The target was the ferredoxin component of a bacterial dibenzofuran dioxygenase. The site on it comprised loops and short stretches of helix and strand, where acidic side chains lay beside aromatic and aliphatic ones.

Target sequence: MTNNDVEVALPNVEGRTWRRACAAHDVPEDEGLCVGTLPPVSVFVTEGEYFCIDDTCTHETYSLADGWVADGFVECALHLAKFNLRTGEPLAPPATTAVAVHPVALVDGVLYVALPSAYLIKE

The binder was a nanobody (VHH) of 115 residues, with the starting sequence: QLQLVESGGGLVQAGGSMRLSCAASRNTADLAVGWHRQAPGKQRELVAKIIGEATYYADSVKGRFTISRDNTKNTVYLQMNSLKVEDTAVYYCAARPSGGPWSYWGQGTQVTVSS

The predicted pose of the binder on its target:
Amino acid sequence: MTNNDVEVALPNVEGRTWRRACAAHDVPEDEGLCVGTLPPVSVFVTEGEYFCIDDTCTHETYSLADGWVADGFVECALHLAKFNLRTGEPLAPPATTAVAVHPVALVDGVLYVALPSAYLIKE
Amino acid sequence: QLQLVESGGGLVQAGGSMRLSCAASRNTADLAVGWHRQAPGKQRELVAKIIGEATYYADSVKGRFTISRDNTKNTVYLQMNSLKVEDTAVYYCAARPSGGPWSYWGQGTQVTVSS
């Protein structure tokens, strides 16, 4: 029997490696779950669609997984900066710098994220 | 290492008010604390959450429910006004560390709204 890192048939994404993020059911609806990478990333679910972005708010160092999702944006709880989950673009001040966005795939109830090789695993 | 105990549930007529309390065994100022509810035959849902001074409410309760935290008493409250029969559920207090899942749960308290 193979381990939990079985070869999943996911499309190649140039410059990125697919990483197991979490079981899909662990992601709270309209909130985030932080994945233990460096830099950290977070996975979000809203209206049946999954997203992955860098977890650190670009306005102030704060976890975006601790915020909430509305209308396709995640709102940072600290200063209420909003970022588009699809593009990473900030909606308006106080944030002016986008957060990085990463492809997500759901396979057999498990979420995978395609991360650049510079992202390190903390497990 | 964190225990949460809910109180304040019971029977109330539609249109009425009720206040739930969640007593924590230690300070929760560095945690998100939230109220979830589960109605019969439904999935558990987050109703309200407080992290720092920020609050969140599900659309179904916005304007009717208010979450608050008293860190001097290690207690989080849910004030429920203008209650509807569809608010009938078991209400759970829960807490999550930054970035993590809802990992601490109380045993729940029943709220029944009668017409």

Residues were numbered sequentially along each chain, without an antibody numbering scheme. Nothing was measured in the laboratory: all structures were predicted, and each effect was judged from the computed interface.

In the starting model, binder Lys49 and Arg96 formed salt bridges with target Glu31, and binder Trp102 donated a hydrogen bond to it. Target Asp66 was hydrogen-bonded to binder Ser98 and to the backbone of Gly99, which also paired with the backbone of target Cys34. Binder Ala54 and Tyr56, in CDR2, rested against target Ala77 and Trp68, respectively, while Pro101, in CDR3, lay against target Leu33.

## Step 1: A54I, Y56R and P97L

When the starting design acquired A54I, Y56R and P97L, its complex with the target was predicted to be more stable. Binder Ala54 had reached only target Ala77, whereas the larger Ile54 also met Tyr62 and Leu78. Binder Arg56 retained the tyrosine's contact with target Trp68, extended to Ala77 and Leu80, and hydrogen-bonded to the Ala77 backbone. Position 97, in CDR3, made no lasting contact as either proline or leucine. Elsewhere, binder Leu46 met target Asp30, binder Ala58 met target Trp68, and binder Arg96 gained a salt bridge with target Asp66.

Fuller coverage of the hydrophobic patch plausibly explained the gain, although no single change could be credited. All three were carried forward.

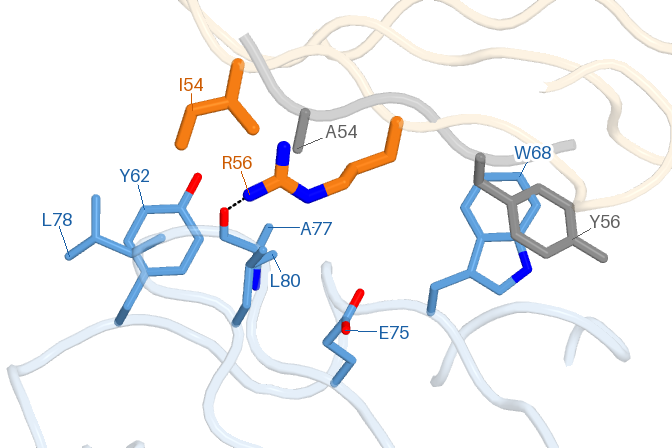
The Y56R and A54I changes, with old side chains in gray, new ones in orange and target residues, including Tyr62, Trp68, Ala77, Leu78 and Leu80, in blue. Each close-up shows one of several predicted models, with close polar atoms joined by dashes; a bond that most other predictions lack is treated as absent in the text.

## Step 2: T28I, I54A and R56Y

With T28I, I54A and R56Y, the modelled hold on the target loosened greatly relative to the best design so far. Binder Ala54 only grazed target Ala77 and Leu78 and no longer reached Tyr62. Binder Tyr56 lay against target Gly67, Trp68 and Ala77 and kept the backbone hydrogen bond, but lost Leu80. Framework Leu46 also parted from target Glu31. Because position 28, in CDR1, stayed out of steady contact, the CDR2 reversions were the likelier cause. The changes were not kept.

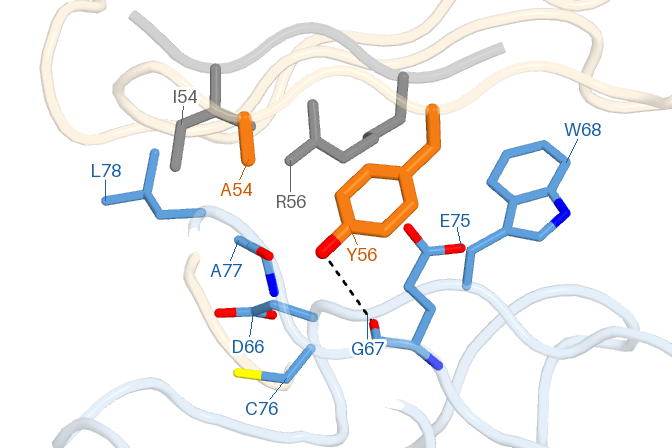
R56Y and I54A beside target residues including Gly67, Trp68, Ala77 and Leu78.

## Step 3: K49Y and R56W

The variant carrying K49Y and R56W behaved in the prediction as a severely compromised binder and was set aside. Binder Lys49 had paired with target Glu31, leaned on Trp68 and hydrogen-bonded to the backbone of Asp66 and Gly67, while binder Arg56 had bonded to the target's Ala77 backbone. The variant could not be placed reliably, so its contacts were unknown. Exchanging flexible, positive CDR2 side chains for bulky neutral rings probably suited this acidic site poorly.

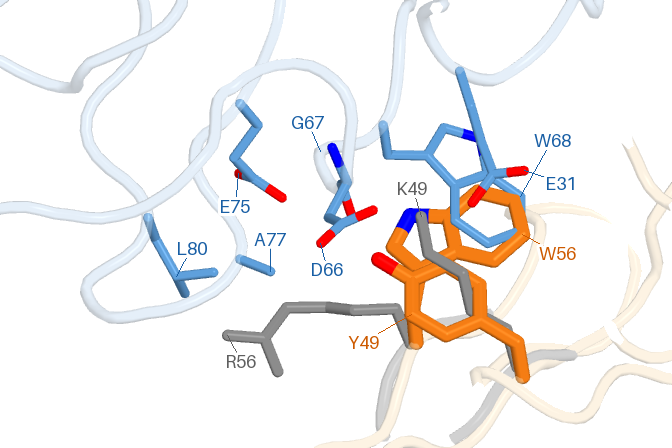
K49Y and R56W laid onto the earlier design's pose, with target residues including Glu31, Asp66, Trp68 and Ala77.

## Step 4: I54M and P101W

Together, I54M and P101W were predicted to be a large setback, and neither was retained. Binder Ile54 had sat among target Tyr62, Ala77 and Leu78, and binder Pro101 against target Leu33. No dependable arrangement emerged for the variant. Both replacements were hydrophobic, suggesting a problem of shape or size, but the flexible methionine and the bulky tryptophan could not be judged separately.

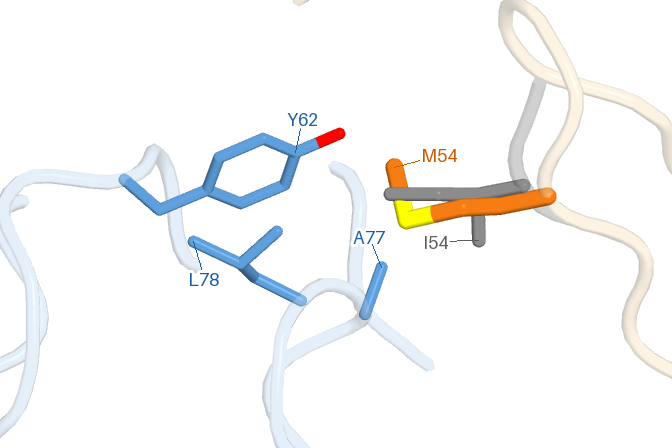
I54M beside target Tyr62, Ala77 and Leu78.

## Step 5: K49H, G99L and G100I

Engineered into the best design so far, K49H, G99L and G100I sharply loosened computed binding and were discarded. The position of the variant on the target was uncertain. Histidine, shorter than lysine and mostly neutral, was unlikely to preserve the salt bridge to target Glu31. In CDR3, Gly99 had bonded through its backbone to target Cys34 and Asp66, and Gly100 had brushed target Leu33. Branched side chains may have crowded this close approach or altered the loop.

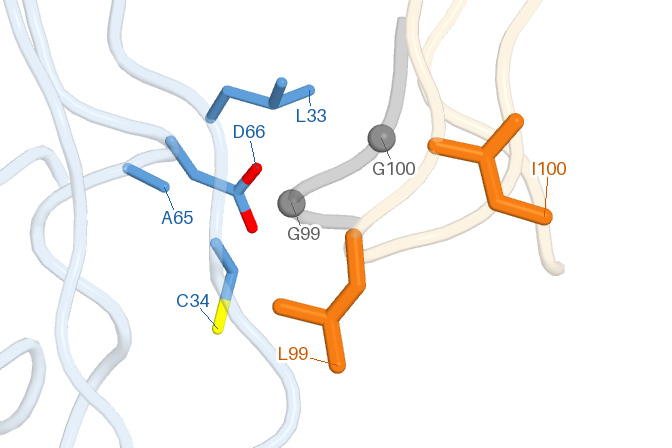
G99L and G100I laid onto the earlier design's pose, with target Leu33, Cys34, Ala65 and Asp66.

## Step 6: R56Y, G99E and G100D

With R56Y, G99E and G100D applied, predicted binding was greatly reduced, and the best design so far stood. Binder Arg56 had spanned target Trp68, Ala77 and Leu80, and the glycines had run alongside target Leu33, Cys34 and Asp66. The model gave no trustworthy contacts for their replacements. Repulsion between the new carboxylates and the acidic surface was a reasonable explanation, as was the loss of glycine's backbone freedom.

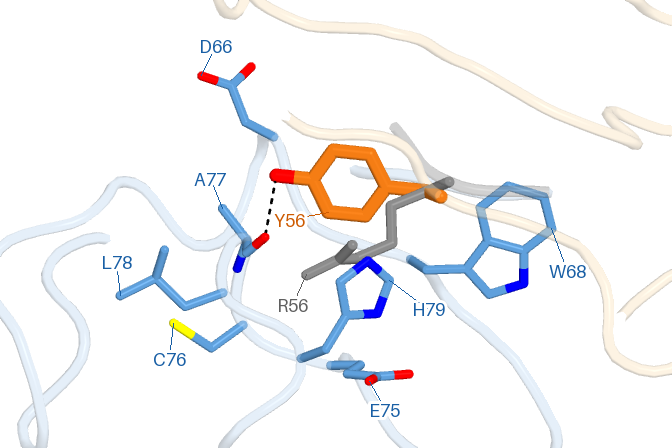
R56Y beside target residues including Asp66, Trp68, Glu75 and Ala77.

## Step 7: A58I and S98K

Once the binder acquired A58I and S98K, the complex was expected to be far less stable, so the pair was dropped. Ala58, in CDR2, had touched target Trp68, and Ser98, in CDR3, had hydrogen-bonded to target Asp66. The new side chains could not be located with confidence. Lysine offered a complementary charge but may have been too long for the serine's place, and the branched isoleucine may also have fitted badly.

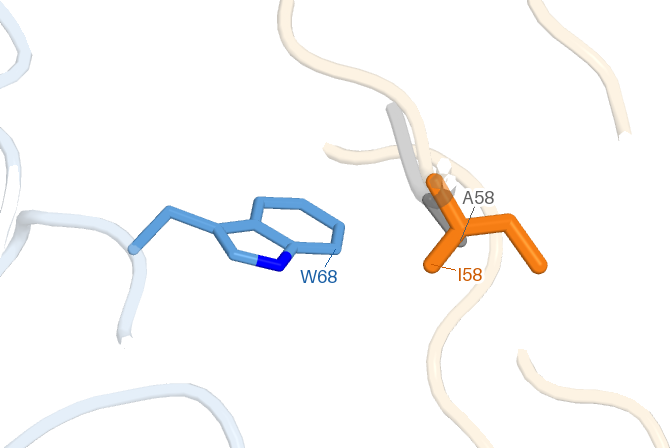
A58I beside target Trp68.

## Step 8: S98Y and G99W

With S98Y and G99W, the binder's predicted hold slackened markedly, and neither change was carried forward. Binder Ser98 and Gly99 had both hydrogen-bonded to target Asp66, and the glycine also to target Cys34. No reliable complex was obtained. Large aromatic side chains presumably kept CDR3 from approaching closely enough to form these bonds.

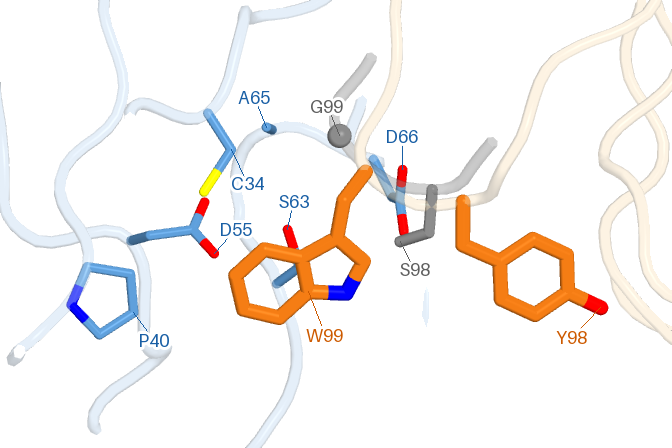
G99W and S98Y beside target residues including Cys34, Ser63, Ala65 and Asp66.

## Step 9: I54A and S98D

The variant with I54A and S98D was modelled as a much poorer binder and was not kept. Its binding geometry remained unresolved. Alanine removed most of the side chain that had covered target Tyr62, Ala77 and Leu78, while aspartate put a negative charge where serine had donated a hydrogen bond to target Asp66. Either change could have accounted for the loss.

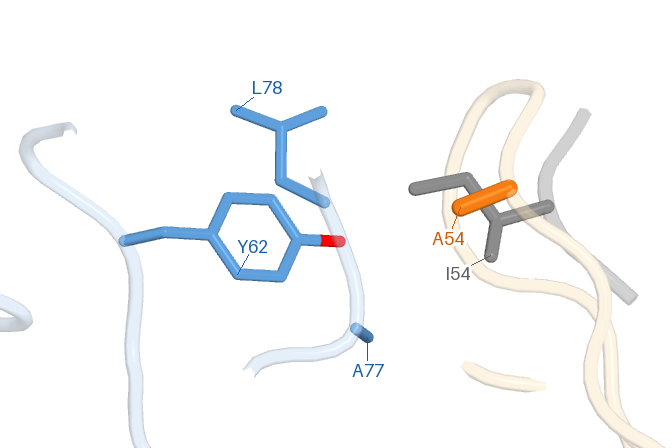
I54A with target Tyr62, Ala77 and Leu78.

## Step 10: A58R

A58R was, by prediction, an improvement on the best design so far. Binder Ala58 had contacted only target Trp68. Arg58 preserved that contact and added a salt bridge with target Asp30. Arginine apparently suited this CDR2 position because its long side chain could lie against the indole ring and still deliver a positive charge to the carboxylate. The change was carried forward.

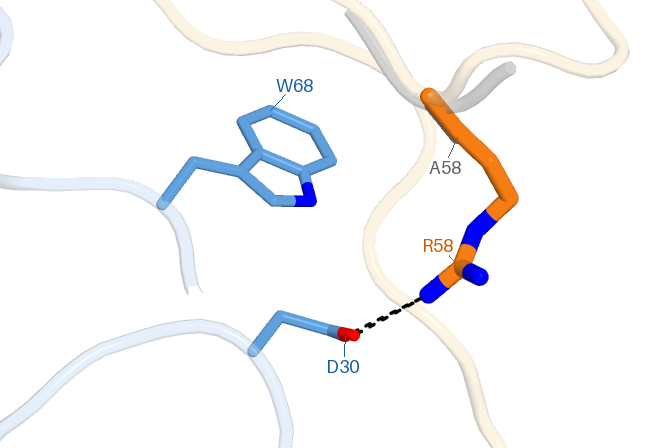
A58R beside target Asp30 and Trp68.

## Step 11: I54A, R56M and L97P

Introduced into the best design so far, I54A, R56M and L97P roughly preserved computed binding. Binder Ile54 had met target Ala77 and Leu78 in the preceding model, and Ala54 kept only Ala77. Binder Met56 gave up the arginine's backbone hydrogen bond and its contact with target Leu80, but lay along Gly67, Trp68, Glu75 and Ala77. Position 97 still had no steady partner. Binder Arg96 settled against target Glu31, while binder Asp59 came near the like-charged target Asp71.

The methionine contacts or the restored proline may have offset the smaller side chain at position 54. With no net gain, the changes were not adopted.

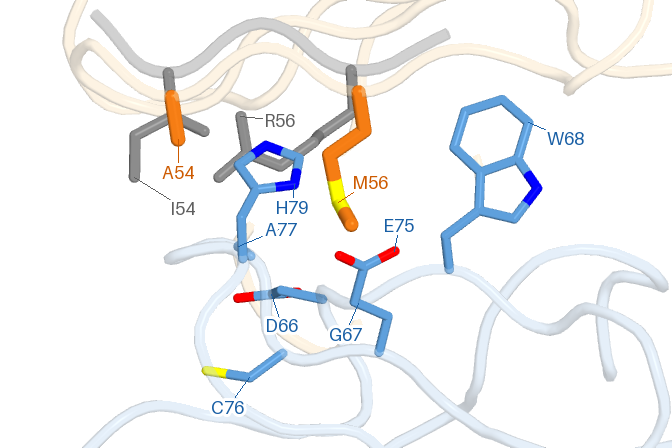
R56M and I54A beside target residues including Gly67, Trp68, Glu75 and Ala77.

## Step 12: A32V and P101Y

With A32V and P101Y applied, binding was predicted to be enhanced. In CDR1, Ala32 had made no lasting contact, and Val32 only skimmed target Asp66. In CDR3, Tyr101 rested on target Leu33 as the proline had. Binder Arg96 lost its hydrogen bond to the backbone of target Gly32. These contacts did not explain the gain, although a broader surface against Leu33 or better support for the loops was possible. Both changes were carried forward.

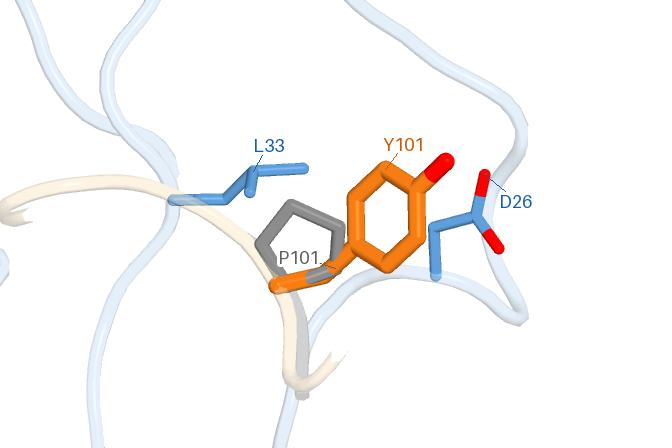
P101Y beside target Asp26 and Leu33.

## Step 13: I54A and R58A

When the binder took on I54A and R58A, the modelled complex became much less stable, and the variant was rejected. Binder Ile54 had engaged target Tyr62 and Leu78, whereas Ala54 scarcely reached Ala77. Binder Ala58 still met target Trp68 but could not form the salt bridge with Asp30. A hydrogen bond from binder Arg56 also moved from the backbone of target Leu78 to that of Cys76. Both the hydrophobic and the electrostatic losses may have contributed.

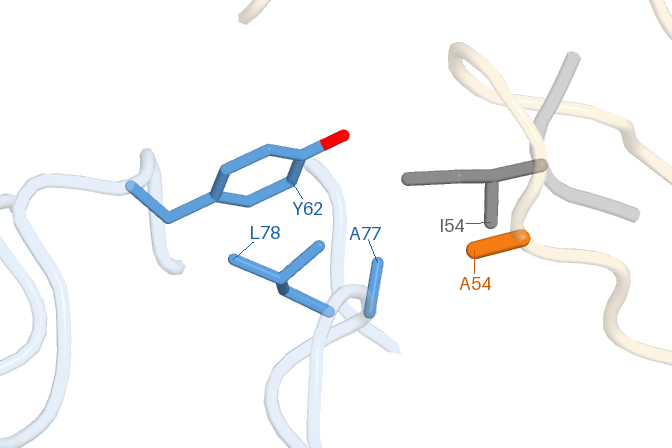
I54A shown against target Tyr62, Ala77 and Leu78.

## Step 14: I54A

With I54A alone, the computed hold on the target weakened greatly, so isoleucine was retained. Contact with target Tyr62 and Leu78 again gave way to a marginal touch on Ala77. Binder Arg56 lost its hydrogen bond to the target's Leu78 backbone, and a new contact between binder Tyr101 and target Asp26 did not compensate. The isolated change suggested that Ile54 both filled the hydrophobic patch and helped position Arg56. This dependence varied with context, since alanine had been tolerated alongside Met56 and Pro97 in step 11.

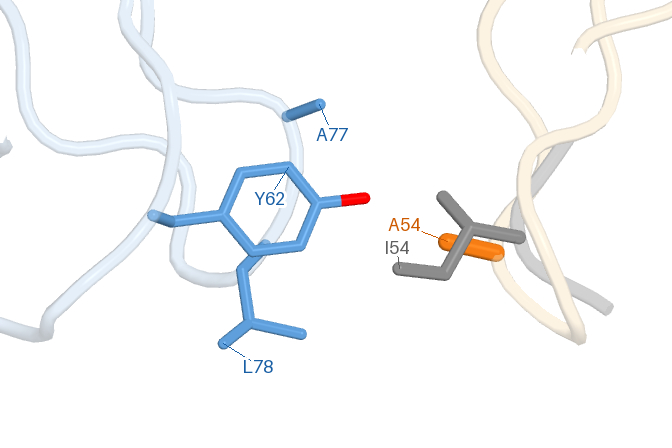
Close-up of I54A and target Tyr62, Ala77 and Leu78.

## Step 15: R96S, G100S and W102Y

The variant bearing R96S, G100S and W102Y behaved computationally as a heavily compromised binder and was not kept. Binder Arg96 had formed salt bridges with target Glu31 and Asp66, whereas Ser96 had no steady partner. The other CDR3 changes altered little: Ser100 brushed target Leu33, and Tyr102 reproduced the tryptophan's contact and hydrogen bond with target Glu31. Binder Tyr101 also reached target Asp26. Loss of the arginine was the most plausible cause, although it was not tested alone.

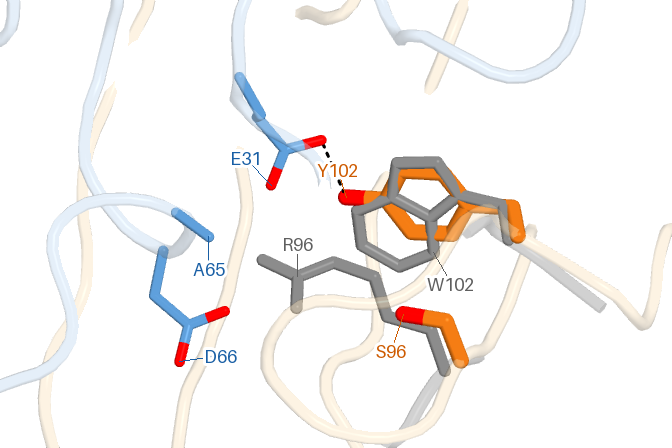
W102Y and R96S beside target Glu31, Ala65 and Asp66.

## Step 16: G100H

G100H was predicted to make little difference. Binder Gly100 had lightly touched target Gly32 and Leu33, and His100 merely grazed Leu33, while binder Tyr101 gained contact with target Asp26. This CDR3 position seemed to have room for histidine but to offer it no useful partner. The change was not adopted.

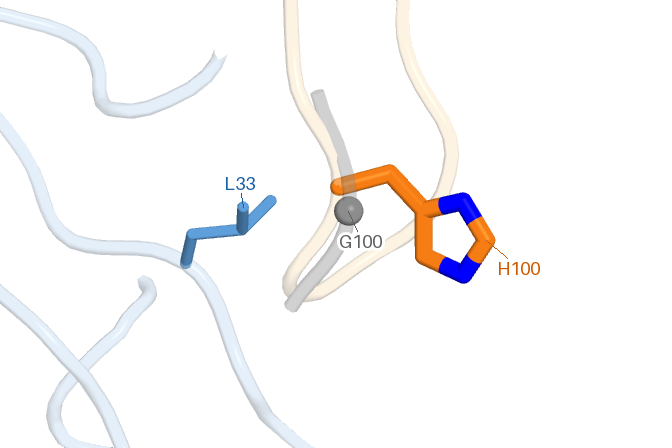
G100H beside target Leu33.

## The best design and the preferences of the target

The best design overall was that of step 12, which differed from the start by A32V, A54I, Y56R, A58R, P97L and P101Y. It ranked far above the starting design in the predictions, and its interface was modelled with moderate confidence.

Final sequence: QLQLVESGGGLVQAGGSMRLSCAASRNTADLVVGWHRQAPGKQRELVAKIIGEITRYRDSVKGRFTISRDNTKNTVYLQMNSLKVEDTAVYYCAARLSGGYWSYWGQGTQVTVSS

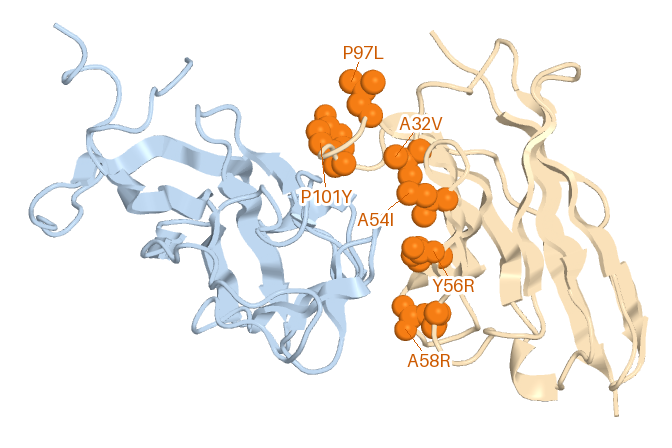
The whole final complex, with the target in pale blue, the binder in pale orange and the side chains that differ from the start as orange spheres.

The predictions favored long, positive binder side chains facing the target's acidic residues: Lys49 at Glu31, Arg96 at Glu31 and Asp66, and Arg58 at Asp30. They also favored a branched hydrophobic side chain, Ile54, against target Tyr62 and Leu78, and a long, flexible one at binder position 56 across target Trp68 and Ala77. Arginine there added hydrogen bonds to the target backbone, although methionine was tolerated in one combination. In CDR3, the preferred design kept the small Ser98 and Gly99 for close hydrogen bonding around target Asp66 and Cys34, with Tyr101 on target Leu33 and Trp102 at target Glu31. The separate contributions of binder Val32, Leu97 and Tyr101 remained unresolved.

The predictions disfavored shortening Ile54 while Arg56 was present. They also disfavored variants that replaced Lys49 or Arg96, put an aromatic ring at position 56, or placed bulky or acidic side chains at positions 98 and 99, although each of these changes was examined only in combination with others.